Designing a minibinder against a sugar fermentation stimulation protein homolog

The target is a sugar fermentation stimulation protein homolog from Bacillota, and the chain used here may be just one domain of it.

Target sequence: MGYKIPGEKIEGRFIKRLNRFEAIVEIEEKEILCHVPNTGRLRELLLPNAKVFLVRSNNKNRKTEWTLMFVEKNKGLVCINSAMANRVLESAIKENVVKLEKGVLKREVSFYNSKFDFFIDGNEKTFIEVKCATFEENGIAKFPDAPTDRGRRHIEELIKAVELGYKAKIIFVAFMDCVNLFTPYKEMDEKFALTLKKAKEKGVEVIAYRCSIELDEINVIDKITVEL

The binder is a helical miniprotein of 86 residues.

Starting sequence: NERIKRRLKRRIKRQFKRGFKKFGLSKADQRQARRMLAKVVNDEDPDAAVELFYFIRGAGLNTPQMSELDRLMQQFEADMHRVNRQ

The site is rich in positive charge. On one side, the target presents Asn19, Arg20, Phe21 and Glu22 in a loop and its flanking strands. On the other, a target helix carries Arg150 and Arg153. The starting binder meets these regions mainly through helices 3 and 4.

All structures and outcomes here come from computed models and comparisons of their interfaces, with nothing measured. Each mutant is made from, and compared with, the best design so far, which we call the template.

We begin with D70E in binder helix 4. Asp70 lies against the target's Asn19 and Arg20, forming a salt bridge with the arginine and a hydrogen bond to its backbone. The mutation is predicted to be helpful, and this mutant becomes the template. Glu70 loses the backbone bond but keeps the salt bridge and also reaches target Phe21. The binder shifts, so that its Glu44 pairs with target Arg153 and its Asp45 replaces its Asp47 as the partner of target Arg150. An extra methylene probably lets the same charge be delivered from a more favorable overall position.

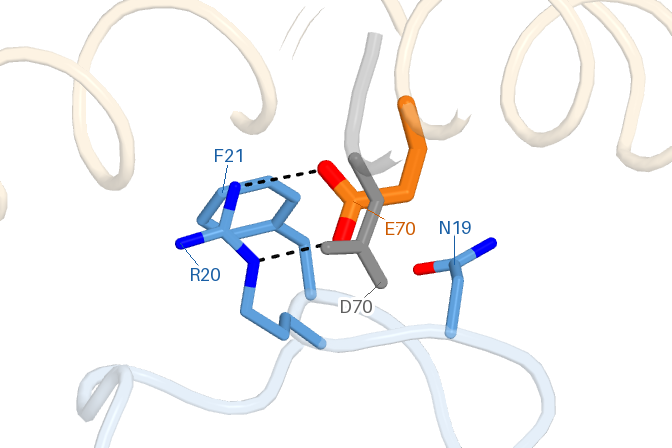
D70E, with the old side chain in gray, the new one in orange, and target Asn19, Arg20 and Phe21 in blue. Each close-up shows one of several predicted models, with close polar atoms joined by dashes; the text goes by what most predictions agree on, which may be fewer bonds.

F53E changes a helix 3 residue whose ring rests on target Phe21. Predicted affinity falls sharply, and the binder can no longer be placed with confidence. A likely reason is that a carboxylate is costly to strip of water and makes a poor partner for an aromatic face.

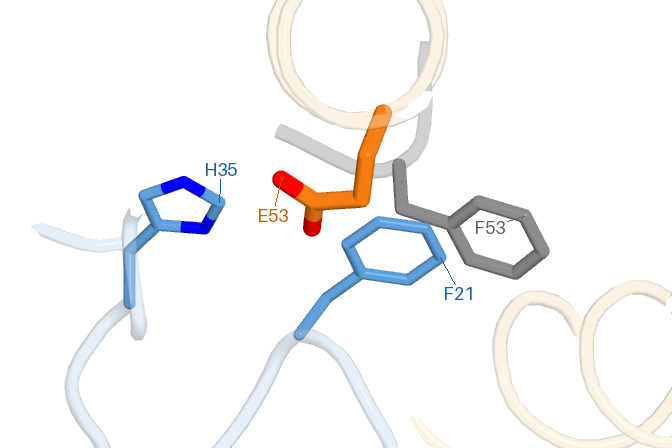
F53E beside target Phe21 and His35.

V50I+E70D alters two helices at once. In helix 3, Val50 nestles against target Phe21, His35 and Pro37, while the binder's Glu70 spans target Asn19, Arg20 and Phe21. The pair comes out far behind in the prediction, with no reliable binding arrangement. Shortening residue 70 undoes the earlier gain, and isoleucine may crowd its neighbors, but their shares of the loss are unknown.

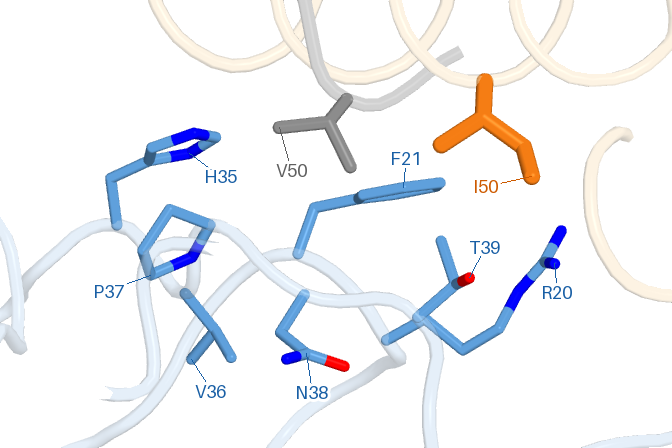
V50I laid onto the template's pose, near target Phe21, His35, Pro37 and Asn38.

D45A removes a carboxylate from the loop before binder helix 3, where Asp45 leans on target Arg150 and forms a salt bridge with it. This is expected to reduce affinity greatly. The binder adopts a different pose, in which Ala45 has no lasting partner. The charge pair probably helps to anchor this end of the interface.

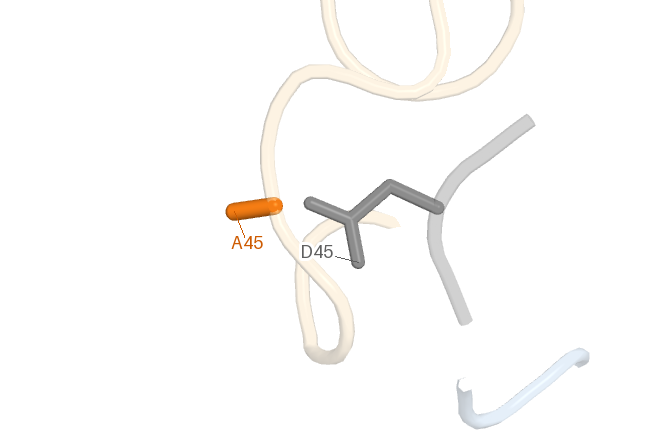
D45A, with the template laid onto the mutant's pose.

T63W puts a large ring into helix 4, where Thr63 only grazes target Leu18, Glu22 and Leu33. The mutation is predicted to destabilize the complex severely, and no trustworthy pose emerges. Light contact need not mean spare room, and the indole may simply be too large here.

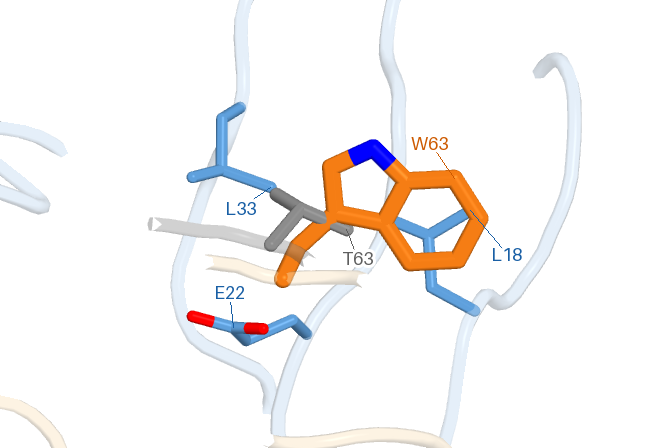
T63W among target Leu18, Glu22 and Leu33.

D43E+T63N combines another replacement of that threonine with a change in helix 2, where Asp43 has a backbone hydrogen bond with target Arg153. The mutant lands far behind the template in the prediction, and its placement is uncertain. Both changes look mild, yet aspartate and threonine often shape helix ends in ways that similar residues cannot copy. Either mutation could be responsible.

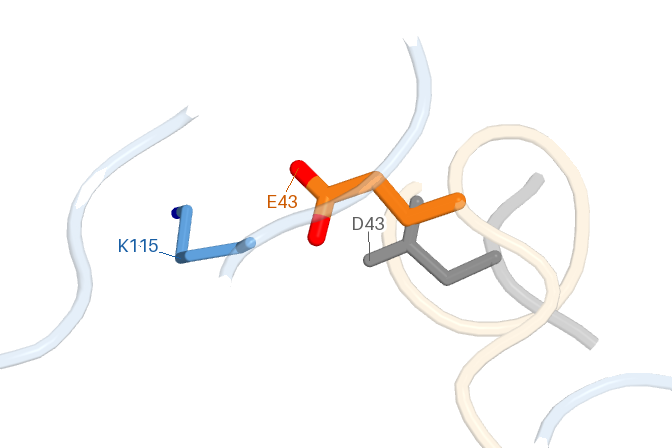
D43E superimposed on the template's pose, with target Lys115.

F55M replaces a helix 3 ring that just brushes target Arg62. Here predicted affinity drops steeply. Met55 makes no persistent target contact, and although binder Asp43 gains a salt bridge to target Arg150, helix 4 loses contacts with target Arg20, Glu22 and Asp149. The slight original contact hardly explains this result, so Phe55 may instead support the binder's own fold.

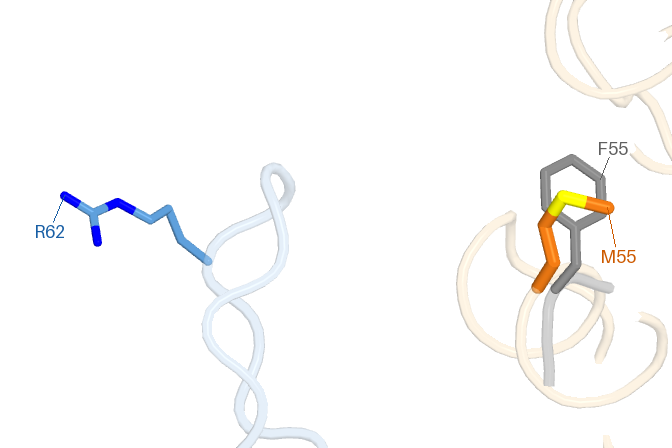
F55M next to target Arg62.

D43G removes the side chain of binder Asp43, the residue joined to target Arg153 by a backbone hydrogen bond. It is predicted to be very harmful, leaving no dependable model of the complex. Glycine can still make backbone bonds, but its flexibility may loosen the end of helix 2 and the acidic loop that follows.

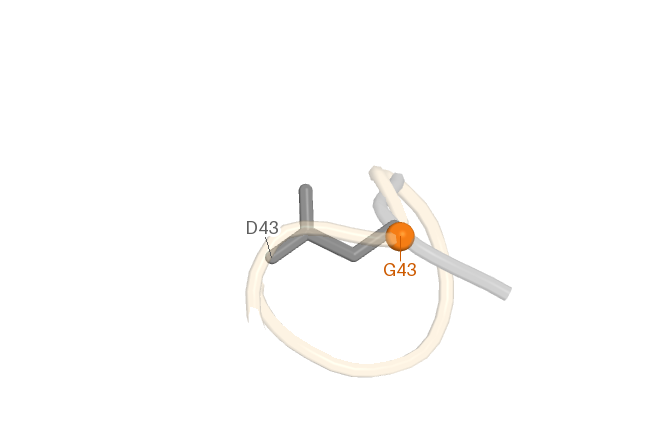
D43G, with the mutant laid onto the template's pose.

V50I+F55L makes two hydrophobic swaps in helix 3, at the valine facing target Phe21, His35 and Pro37 and the phenylalanine skimming target Arg62. Together they are expected to reduce affinity substantially. In a shifted pose, Ile50 retains only Phe21, Leu55 has no stable target contact, and binder Asp45 loses its salt bridge to target Arg150. Shape seems to matter as well as hydrophobicity, although neither mutation is tested alone.

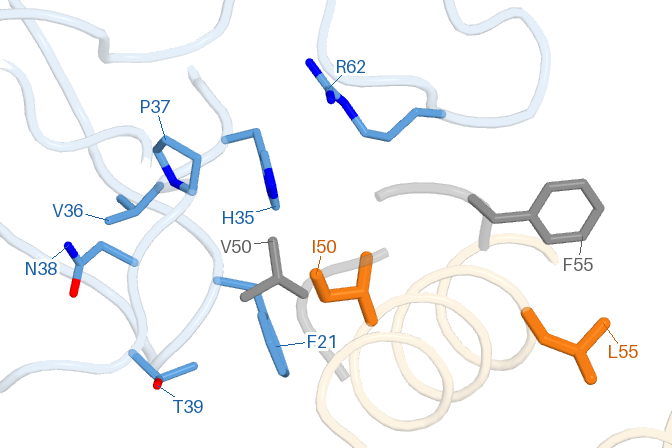
V50I+F55L, with target residues including Phe21, His35, Pro37 and Arg62.

V50F+A59D enlarges the same valine further and adds a charge at binder Ala59, which lightly touches target Arg62. Predicted affinity falls a long way, and the binder finds no convincing position. The ring may overfill the space around residue 50, or the aspartate may disturb the end of helix 3 despite the arginine nearby.

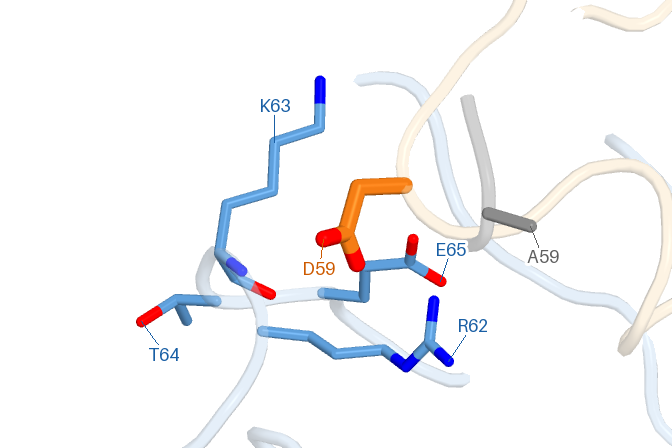
A59D laid onto the template's pose, beside target Arg62, Lys63, Thr64 and Glu65.

R57S+R85N removes two positive charges from the binder. Arg57, in helix 3, forms a salt bridge with target Glu22 and lies against target Leu33, while Arg85, at the end of helix 4, scarcely reaches target Lys191. This mutant comes out ahead in the prediction, and both mutations join D70E in the template. Ser57 keeps only a faint contact with Glu22, but Asn85 hydrogen bonds to target Asp149, Arg152 and Lys191. An amide both donates and accepts hydrogen bonds, which suits such a mixed patch. Less repulsion from a basic site may also help, so the credit belongs to the pair.

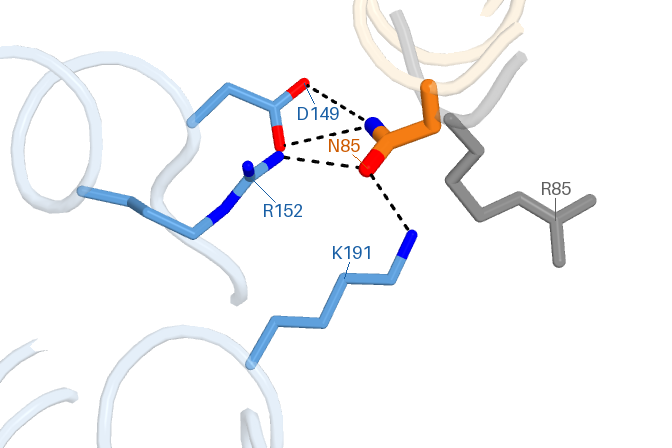
R85N with target Asp149, Arg152 and Lys191.

E44P+F53I changes the binder's loop glutamate, which pairs with target Arg153, and the helix 3 ring that meets target Phe21. The combination is predicted to be strongly destabilizing, and the resulting pose is too uncertain to read. Proline removes a charge and restricts the backbone, while isoleucine lacks a flat aromatic face. Either or both could account for the loss.

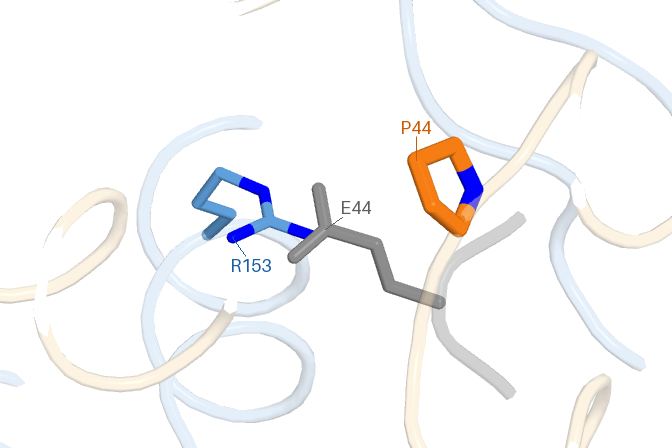
E44P superimposed on the template's pose, near target Arg153.

M66K introduces a positive charge in helix 4, where Met66 rests against target Glu22. The prediction puts it far behind. Lys66 forms no steady contact, even with that glutamate, and the binder shifts, separating its Val50 from target Pro37 and its Ser67 from target Asn19. Lysine probably prefers solvent to the packing role that methionine fills.

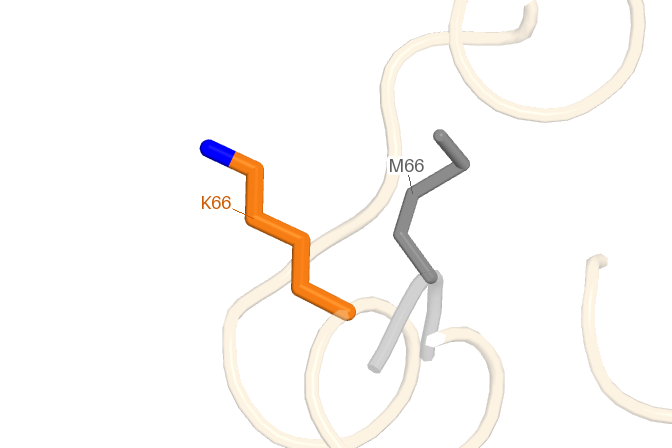
M66K, with the template laid onto the mutant's pose.

M66I gives the same position, facing target Glu22, a branched nonpolar side chain. Predicted affinity rises, and Ile66 is carried forward in the template. It still lies against Glu22, while binder Glu70 gains a hydrogen bond to the backbone of target Arg20 and binder Thr63 loses its packing with target Leu18. Taken with the lysine result, this suggests a position that favors nonpolar bulk, where the less flexible isoleucine may seat helix 4 better than methionine does.

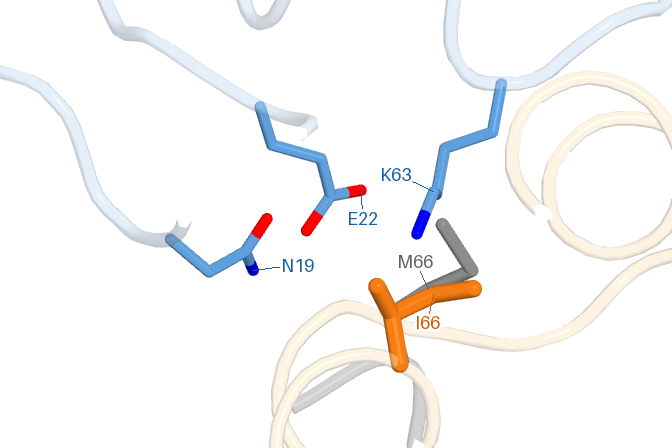
M66I near target Asn19, Glu22 and Lys63.

Y54H exchanges one ring for another in helix 3. Tyr54 sits against target His35 and Arg62, hydrogen bonds to the target's Ser57, and has a backbone hydrogen bond with Arg62. The mutation is predicted to be highly harmful. His54 hydrogen bonds to target His35 and the backbone of target Phe21, but the links to the target's Ser57 and Arg62 disappear. Histidine appears too short to bridge the same parts of the surface.

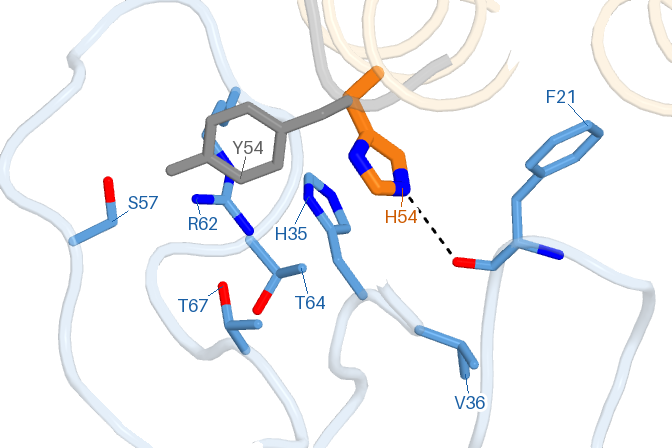
Y54H with target residues including Phe21, His35, Ser57 and Arg62.

E77T replaces a helix 4 glutamate that forms a salt bridge with target Arg20. A large fall in predicted affinity follows. Thr77 touches target Leu18 instead, and the shifted binder also loses bonds to target Arg150 and Arg153. The salt bridge may therefore help to align the whole interface, and threonine is also less comfortable in a helix.

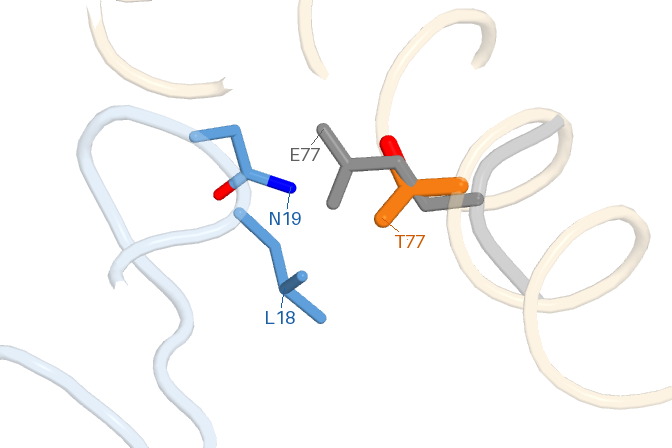
E77T near target Leu18 and Asn19, with the template laid onto the mutant's pose.

E70R+Q74I changes neighboring turns of helix 4. Glu70 engages both the charge and the backbone of target Arg20 and touches target Phe21, whereas Gln74 only skims Arg20. The pair is expected to reduce affinity markedly. Arg70 forms a salt bridge with target Glu22 and lies along target Asn19 and Phe21, while Ile74 grazes Phe21. Losing the hold on Arg20 is a plausible cause, though the two mutations cannot be separated.

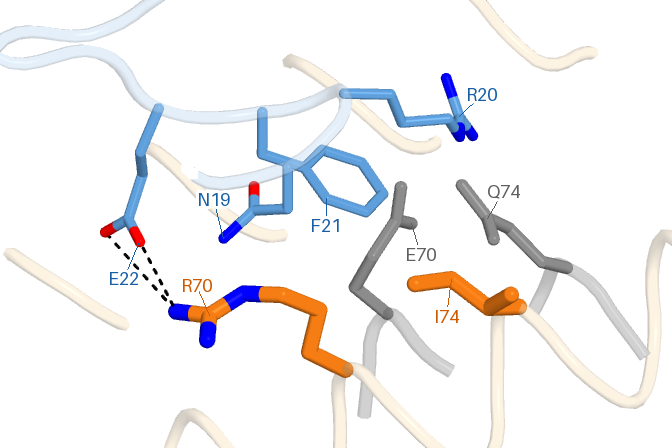
E70R+Q74I with target Asn19, Arg20, Phe21 and Glu22.

The best design of the series is R57S+M66I+D70E+R85N. It comes out far ahead of the starting design in the prediction, and its interface is modelled with confidence.

Final sequence: NERIKRRLKRRIKRQFKRGFKKFGLSKADQRQARRMLAKVVNDEDPDAAVELFYFISGAGLNTPQISELERLMQQFEADMHRVNNQ

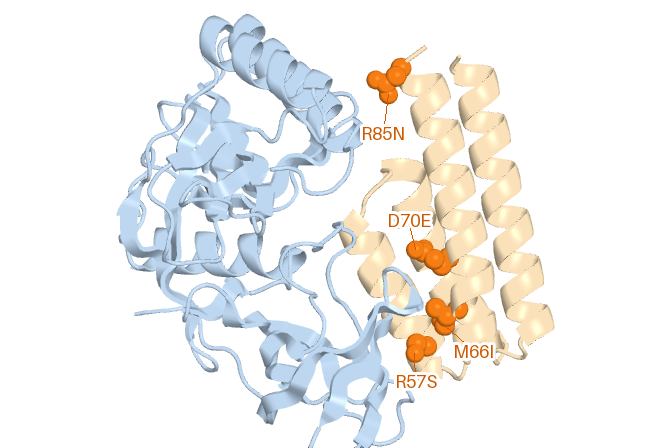
The whole final complex, with the target in pale blue, the binder in pale orange, and side chains that differ from the start as orange spheres.

For this target, the predictions favor a binder with a closely fitted nonpolar center and acidic groups on either side. At the center, binder Val50 and Phe53 cover target Phe21, and the long aromatic side chain of binder Tyr54 reaches the target's His35, Ser57 and Arg62. On one flank, glutamates at binder positions 70 and 77 hold target Arg20. On the other, binder Asp45 pairs with target Arg150, supported by backbone hydrogen bonds at binder Asp43. The preferred binder also has a small polar threonine at 63, a nonpolar isoleucine at 66 and, as a pair, serine at 57 and a hydrogen-bonding asparagine at 85.

The predictions argue against removing the acids that face the target's arginines, or placing glutamate at binder position 53, lysine at 66, tryptophan at 63 or glycine at 43. Larger residues at binder position 50 also fare poorly, though they are seen only alongside other mutations. Even a residue with little target contact, such as the binder's Phe55, can be costly to replace in the modelled complex.